Designing a minibinder for a Hydrogenophaga esterase

The target is an esterase from Hydrogenophaga sp., or possibly one domain of it. Its site spans an N-terminal strand, a helical stretch from P27 to R39, loops around G22 and Q59, and the segment from H189 to L196.

Target sequence: MQNAVMIHRLASPARLLLLFHGVGAQPHHLVPLGQALARSRPNTLVASLRAPFASDLGQGWQWFSVREVTEANRPARVAAAMPLFVQAVRDWQASCGVGPEATDLIGFSQGAIMALESTQHAPGLAHSVTAIAGRFAQPPQRPLGDTRVHLVHGSADPVMPVQCARDARDALAALQSPASLDIVDGMGHSIDLRALAAVQRHLPGGTAPAQVPA

Starting binder, 69 residues: SDSELELSKDGTVRVKNNYESVYIEIETIEELKEFLEDLNEVDPDLTDEDIEEILDAYKNKKPIKVRLR

Here is the predicted structure of the unmutated complex.
């Protein structure tokens, strides 16, 4: 499984945690998040995966092009990328011997869009999806079943408006699939220590919460 | 550079680019070493000199910024 950062490796993991970075970024941008989560999860394999395509932004990687992206064309771009996203998750599950019931996905920004949309395109792929600064590409149409969704978003995010998270929560509630929503007051397009604490509260496998920042 | 590592004097590390920032609190030098090894795993962005400079800054409670590639 090339083009990933192995943040925490073990021979027989009980759980698999996969992290997905945003457009123009690289797997190492989520190492702080992955390391913090791994510290309290000794039985969880943690990896940060690289998106498959060179970014439109001239550096880093992406799942789908953001050039001239609109509300009308985003769903089709996500759908076209989804087979690669699903295959990457399944390859990791097979490699480490962990099934969907013990797989957790965390995406940031574009990575969050892919992780959320995987609940619609490949139901049952993971036990949980945490979307940080994310949105659905289009309103979800399928109940989540046993998959849990956790939304974390900065109230001051100038790139991905916090209303995207509220809309996602409301749409999922309308499908009788309620998601958690943690709004981090004053946070921009970031994962600060408060956002990390929110992720820790919802993610399975933890033994102790992260320290709260001063 | 496109990406940057910032170490604050209190041991908080921020990895950022033009669009996003991610933070972690580092409590020991051993945690910092492990973090830097993980950061460098796939596409090494830090030289041995960069790593030594970051470790020295942490030991001396000095802030530092280092470009990632």
């Amino acid at each position: 499984m090339q083009n990933a950062v192995m943040i925490h490796r073990l021979a027989s993991p009980a759980r698999l945690l996969l992290l997905f970075h945003g457009v123009g970024a690289q797997p190492h941008h989520l190492v702080p998040l992955g390391q913090a989560l791994a510290r309290s999860r000794p039985n969880t394999l943690v990896a940060s995966l690289r998106a498959p395509f060179a970014s439109d932004l001239g550096q880093g990687w992406q799942w789908f092009s953001v050039r001239e992206v609109t509300e009308a064309n985003r769903p089709a771009r996500v759908a076209a990328a989804m087979p690669l996203f699903v295959q990457a998750v399944r390859d990791w599950q097979a490699s480490c011997g962990v099934g969907p019931e013990a797989t957790d996905l965390i995406g940031f920004s574009q990575g969050a869009i892919m992780a959320l949309e995987s609940t619609q395109h490949a139901p049952g792929l993971a036990h949980s999806v945490t979307a940080i600064a994310g949105r659905f590409a289009q309103p979800p149409q399928r109940p989540l079943g046993d998959t849990r969704v956790h939304l974390v978003h900065g109230s001051a995010d100038p790139v991905m408006p916090v209303q995207c998270a509220r809309d996602a929560r409301d749409a999922l509630a309308a499908l009788q699939s309620p998601a958690s929503l943690d709004i981090v007051d004053g946070m921009g397009h970031s994962i600060d220590l408060r956002a990390l604490a929110a992720v820790q509260r919802h993610l399975p496998g933890g033994t102790a919460p992260a320290q709260v920042p001063a | 550079s496109d990406s940057e590592l910032e170490l604050s004097k209190d041991g908080t590390v921020r990895v950022k680019n033009n669009y996003e920032s991610v933070y972690i609190e580092i409590e020991t030098i051993e945690e910092l070493k492990e973090f830097l090894e993980d950061l460098n795993e796939v596409d090494p962005d830090l030289t041995d000199e960069d790593i030594e400079e970051i470790l020295d800054a942490y030991k001396n409670k000095k802030p530092i910024k280092v470009r990632l590639r």

All structures and binding effects described here come from computer modelling, not from laboratory measurement. Each mutant is built on, and compared with, the working design, the best one up to that point.

1. What does I24→F/E34→K/R69→Y do? Binder I24 rests against target P32, Q35, A36 and R39, binder E34 has a backbone hydrogen bond to target Q35, and binder R69 has no lasting contact. Prediction: The mutant comes out behind, and the model cannot place it reliably. No single mutation can be blamed.

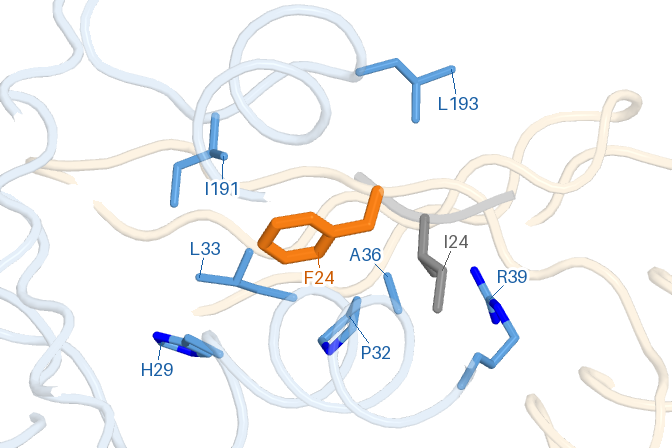
I24→F near target P32, L33, A36 and R39, with the old side chain gray, the new one orange and target residues blue. The close-ups each come from a single predicted structure, whose polar contacts are dashed; some don't hold up in repeat predictions, and the text doesn't count them.

2. How does F35→Q fare? The binder's phenylalanine lies against target V31, P32 and Q35. Prediction: The mutation is damaging and leaves the binding pose uncertain. A polar amide probably suits this largely nonpolar patch poorly.

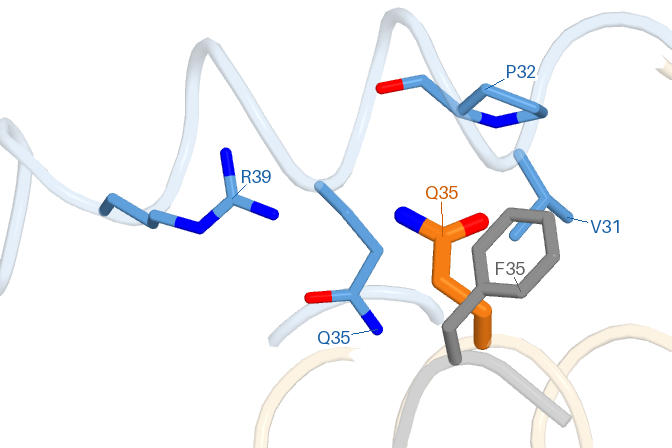
F35→Q with target V31, P32, Q35 and R39.

3. What about V15→Y, where the binder's valine meets target H29 and P32? Prediction: It falls behind, with no dependable pose. Tyrosine may be too bulky for the space against the target's helix.

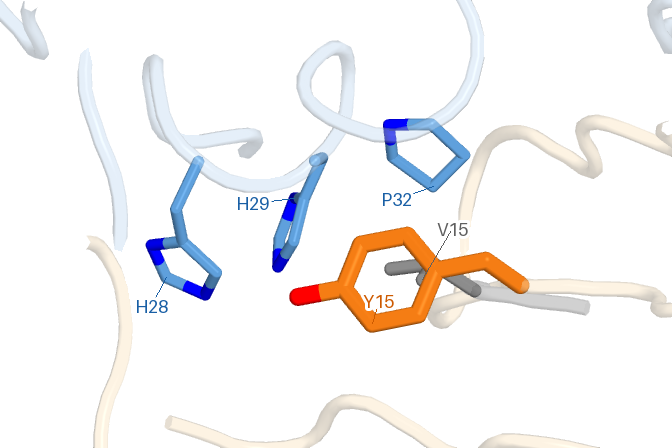
V15→Y beside target H28, H29 and P32.

4. What follows from E34→N? Binder E34 hydrogen-bonds to target Q35 through a backbone atom. Prediction: This is damaging, and the binder's placement becomes unclear. Asparagine tends to favor helices less than glutamate does, so it may unsettle the binder's helix.

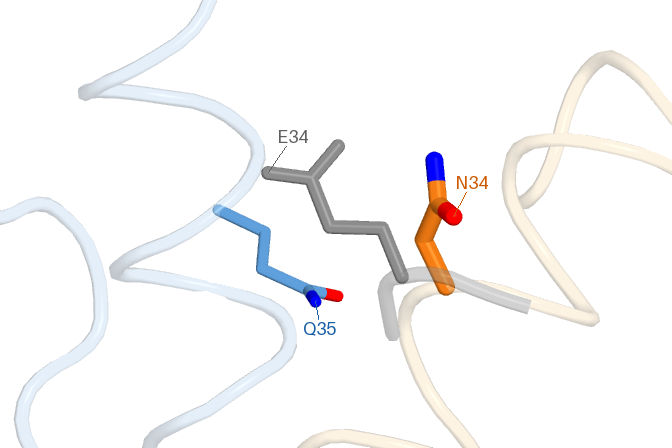
E34→N next to target Q35.

5. What happens with E25→P? This binder strand residue has a backbone hydrogen bond to target R39. Prediction: The mutant comes out ahead and becomes the working design. The proline leans on target L193, and binder E20 gains contacts with target G22 and A25, although binder V15 and V22 lose target P32. The ring may fix the strand in a useful shape while offering leucine a nonpolar partner.

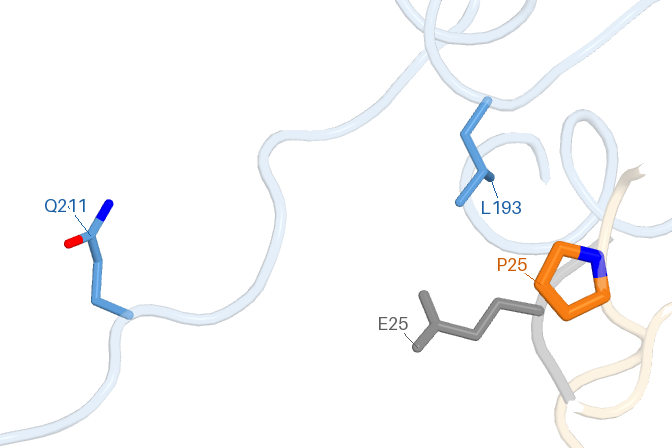
E25→P with target L193 and Q211.

6. How does Y23→E/D38→L/V42→Y compare? Binder Y23 touches target S190 and D192 and pairs backbones with target I191. Binder D38 meets target V5, and binder V42 only grazes target Q26. Prediction: The set is advantageous and is carried forward. Binder E23 keeps the backbone pairing, and binder L38 gives target V5 a nonpolar neighbor. Binder Y42 reaches target V5, P27 and H28 and hydrogen-bonds to target Q26. Broader coverage plausibly helps, but this mutant cannot apportion the credit.

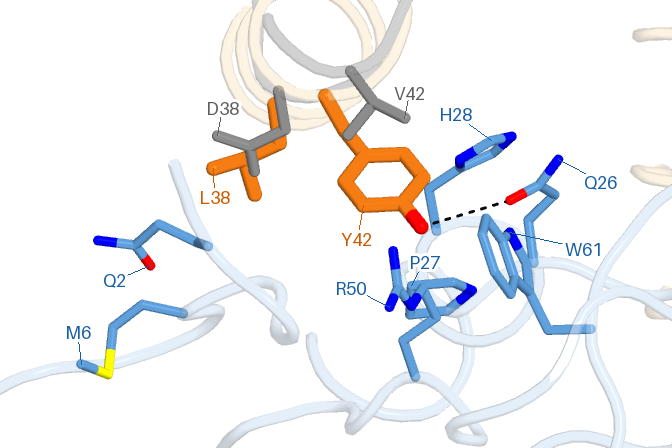
V42→Y and D38→L near target M6, Q26, P27 and H28.

7. What is the effect of E20→K, at a binder residue touching target F108? Prediction: The charge reversal comes out behind. Lysine still touches target F108, but binder V22 loses target I191 and binder F35 loses target P32. A long, positive side chain may fit this recess less well and shift the binder.

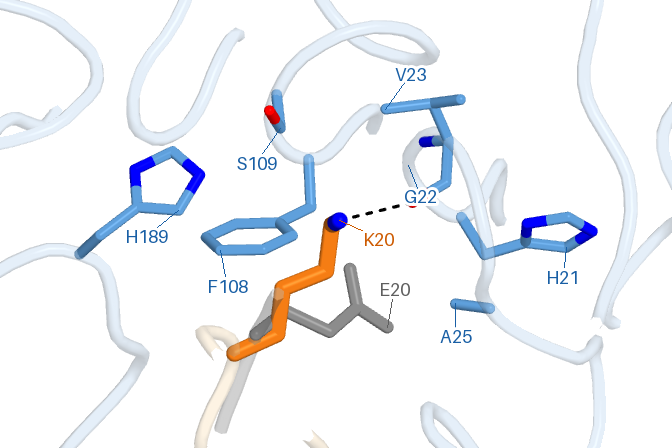
E20→K among target H21, G22, F108, S109 and H189.

8. Where does N17→R/V22→F/E34→M land? Binder N17 brushes target G24, A25 and H29, binder V22 sits against target I191, and binder E34 skims target I7 and Q35. Prediction: It lands behind the working design. Yet the arginine hydrogen-bonds to target H29, the phenylalanine touches target H29, L30, F108, S190 and I191, and the methionine meets target I7. Binder V15 does lose target H29, but the contacts do not clearly explain the setback.

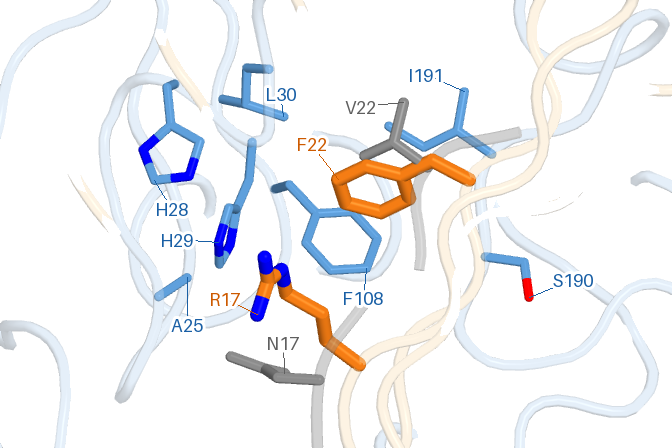
V22→F and N17→R with target H29, L30, F108 and I191.

9. And V13→I/P25→R/E34→L? Binder P25 rests on target L193, while binder V13 grazes target P32 and binder E34 grazes target I7 and Q35. Prediction: The combination is strongly damaging. The isoleucine and leucine remain peripheral, and the arginine trades target L193 for a backbone hydrogen bond to target R39. Losing proline is a plausible cause, though it is not isolated here.

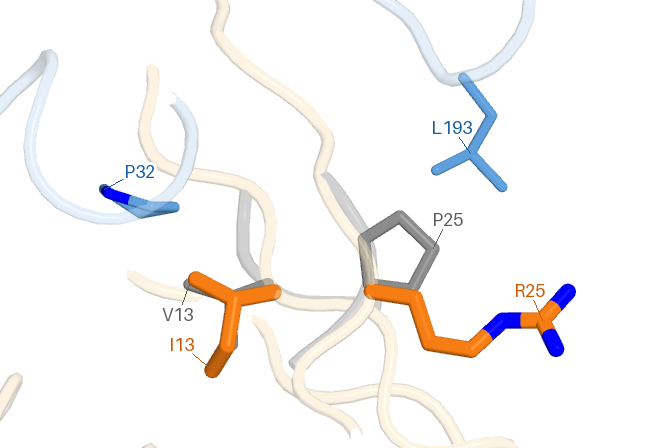
P25→R and V13→I near target P32 and L193.

10. What does the reversion E23→Y do? Binder E23 pairs its backbone with target I191. Prediction: It comes out behind. Tyrosine keeps the pairing and regains target S190 and D192, while binder V22 loses target I191. Glutamate is thus preferred in this background despite the acidic target D192 nearby, perhaps because the neighboring strand residues sit better.

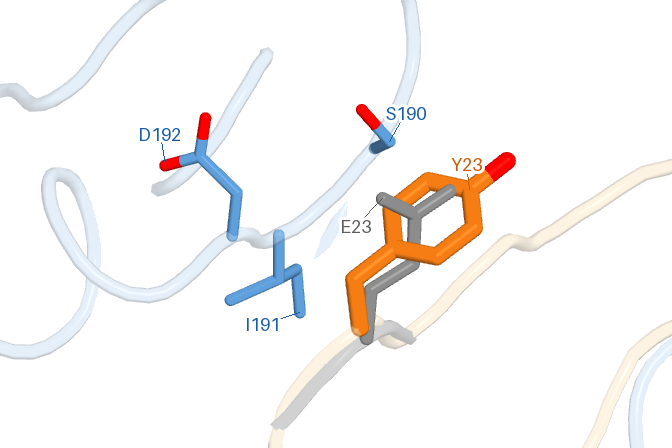
E23→Y alongside target S190, I191 and D192.

11. How does P25→A fare, with the binder's proline lying against target L193? Prediction: The mutant falls far behind. Alanine still touches that leucine, but binder E27 loses its salt bridge to target R39. A nonpolar contact alone seems insufficient, which suggests that proline's restraint on the backbone matters.

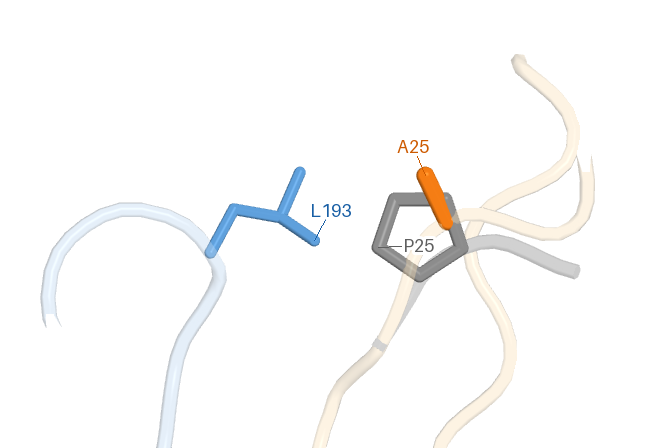
P25→A facing target L193.

12. What comes of N17→L/I24→F/F35→Y? Binder N17 lightly touches target G24, A25 and H29, binder I24 meets target P32 and L196, and binder F35 covers target V31 and P32. Prediction: These mutations together are very damaging. The leucine meets target H29 and the tyrosine adds target Q35, but the new phenylalanine misses target L196, and binder P25 leaves target L193. Extra bulk around target P32 may displace the strand.

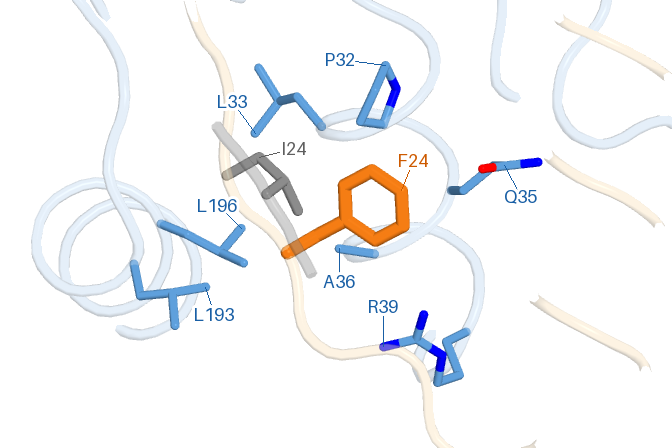
I24→F amid target P32, L33, L193 and L196.

13. What about I26→Q, in a binder loop that just reaches target Q35? Prediction: It comes out behind. The new glutamine hydrogen-bonds to target Q35, but binder Y42 loses target H28. An exposed hydrogen bond may gain little, and isoleucine may support the binder's fold better.

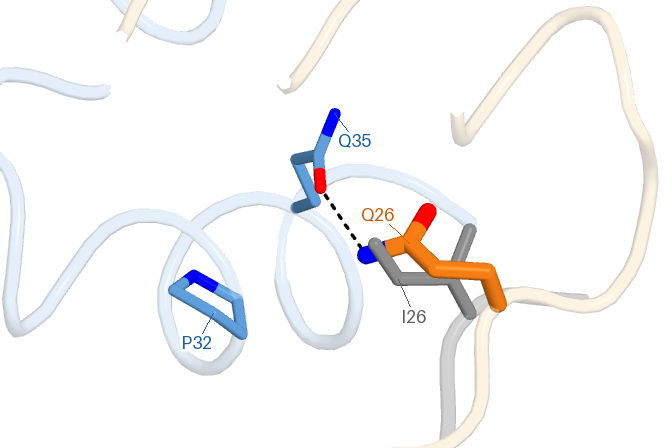
I26→Q near target P32 and Q35.

14. How does I24→Y/E34→Y/L38→K compare? Binder I24 touches target P32 and L196, binder E34 skims target I7 and Q35, and binder L38 meets target V5. Prediction: The mutant ends up far behind. Binder Y24 exchanges target L196 for L33, binder Y34 touches target V31 and hydrogen-bonds to the backbone of target M6, and binder K38 stays against target V5. A ring at 24 or a charge beside valine could be costly, but their effects cannot be separated.

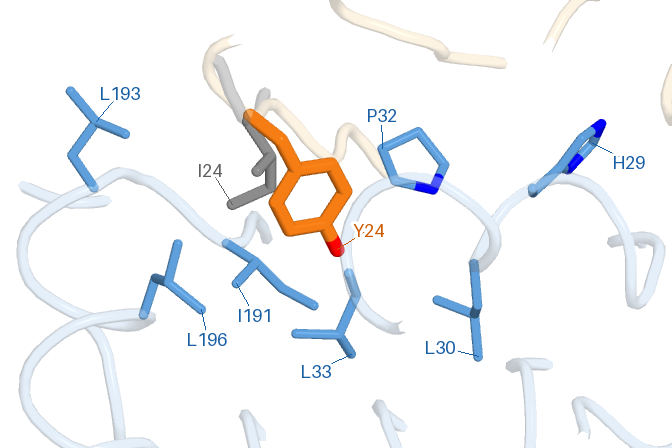
I24→Y with target P32, L33, I191 and L196.

15. What happens with F35→I? The binder's phenylalanine covers target V31 and P32. Prediction: The mutation is strongly advantageous and joins the working design. Isoleucine keeps those partners and adds target Q35. Binder V15 regains target P32, and binder N17 engages target H29 and Q59, though binder E27 loses its salt bridge to target R39. A smaller side chain that, unlike glutamine, remains hydrophobic probably lets the binder settle closer.

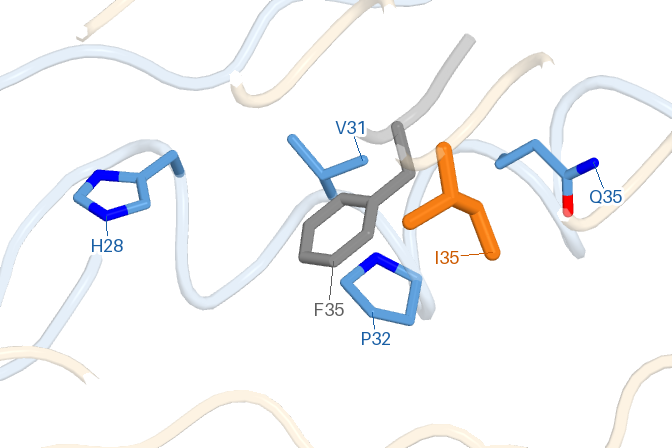
F35→I against target H28, V31, P32 and Q35.

16. What does E20→D/P25→R/L39→I do? Binder E20 touches target H21, A25 and F108 and hydrogen-bonds to the backbone of target G22. Binder P25 meets target L193, and binder L39 meets target H28 and V31. Prediction: The set is severely damaging. The arginine and isoleucine keep those partners, but the aspartate touches target H29 and F108 without the bond to G22. Binder N17 and N18 also lose hydrogen bonds to target Q59. The shorter acid and the missing proline may both contribute.

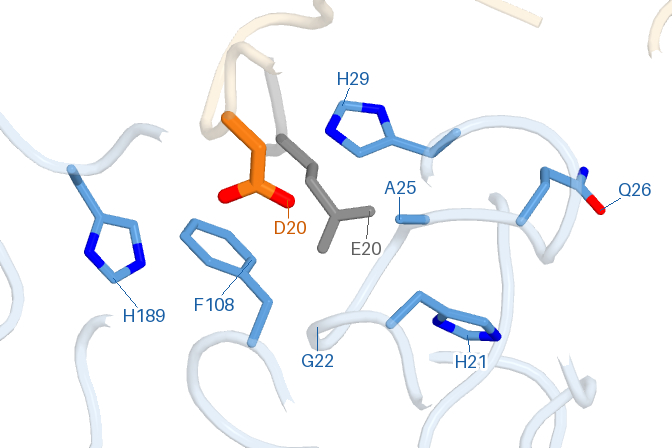
E20→D among target H21, G22, A25, H29 and F108.

The best design overall is mutant 15, which carries Y23→E/E25→P/F35→I/D38→L/V42→Y. It comes out far ahead of the start in the prediction, and its interface is modelled with confidence.

Final binder: SDSELELSKDGTVRVKNNYESVEIPIETIEELKEILELLNEYDPDLTDEDIEEILDAYKNKKPIKVRLR

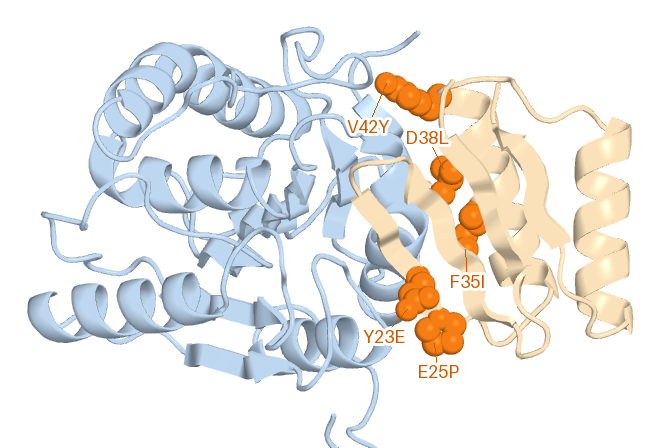
The final complex, with the target pale blue, the binder pale orange and side chains that differ from the start as orange spheres.

What does this target want from a binder? The predictions favor a strand whose residues 21 and 23 pair backbones with target I191, with glutamate over tyrosine at 23 and proline at 25 beside target L193. They favor compact hydrophobic side chains around target P32, above all binder I35, with binder V15 and I24 retained. Binder E20 reaches toward target G22 and F108, and the binder's 17–19 turn meets target G24, L57 and Q59. Binder L38 and Y42, gained only as part of a set, join binder L39 in covering target V5, P27, H28 and V31.

On the binder, the predictions argue against tyrosine at 15, lysine at 20, glutamine at 26 or 35, asparagine at 34 and replacing proline at 25. Aromatic rings at 24 also look unfavorable, though they appear only in combinations. Added contacts alone do not guarantee better predicted binding.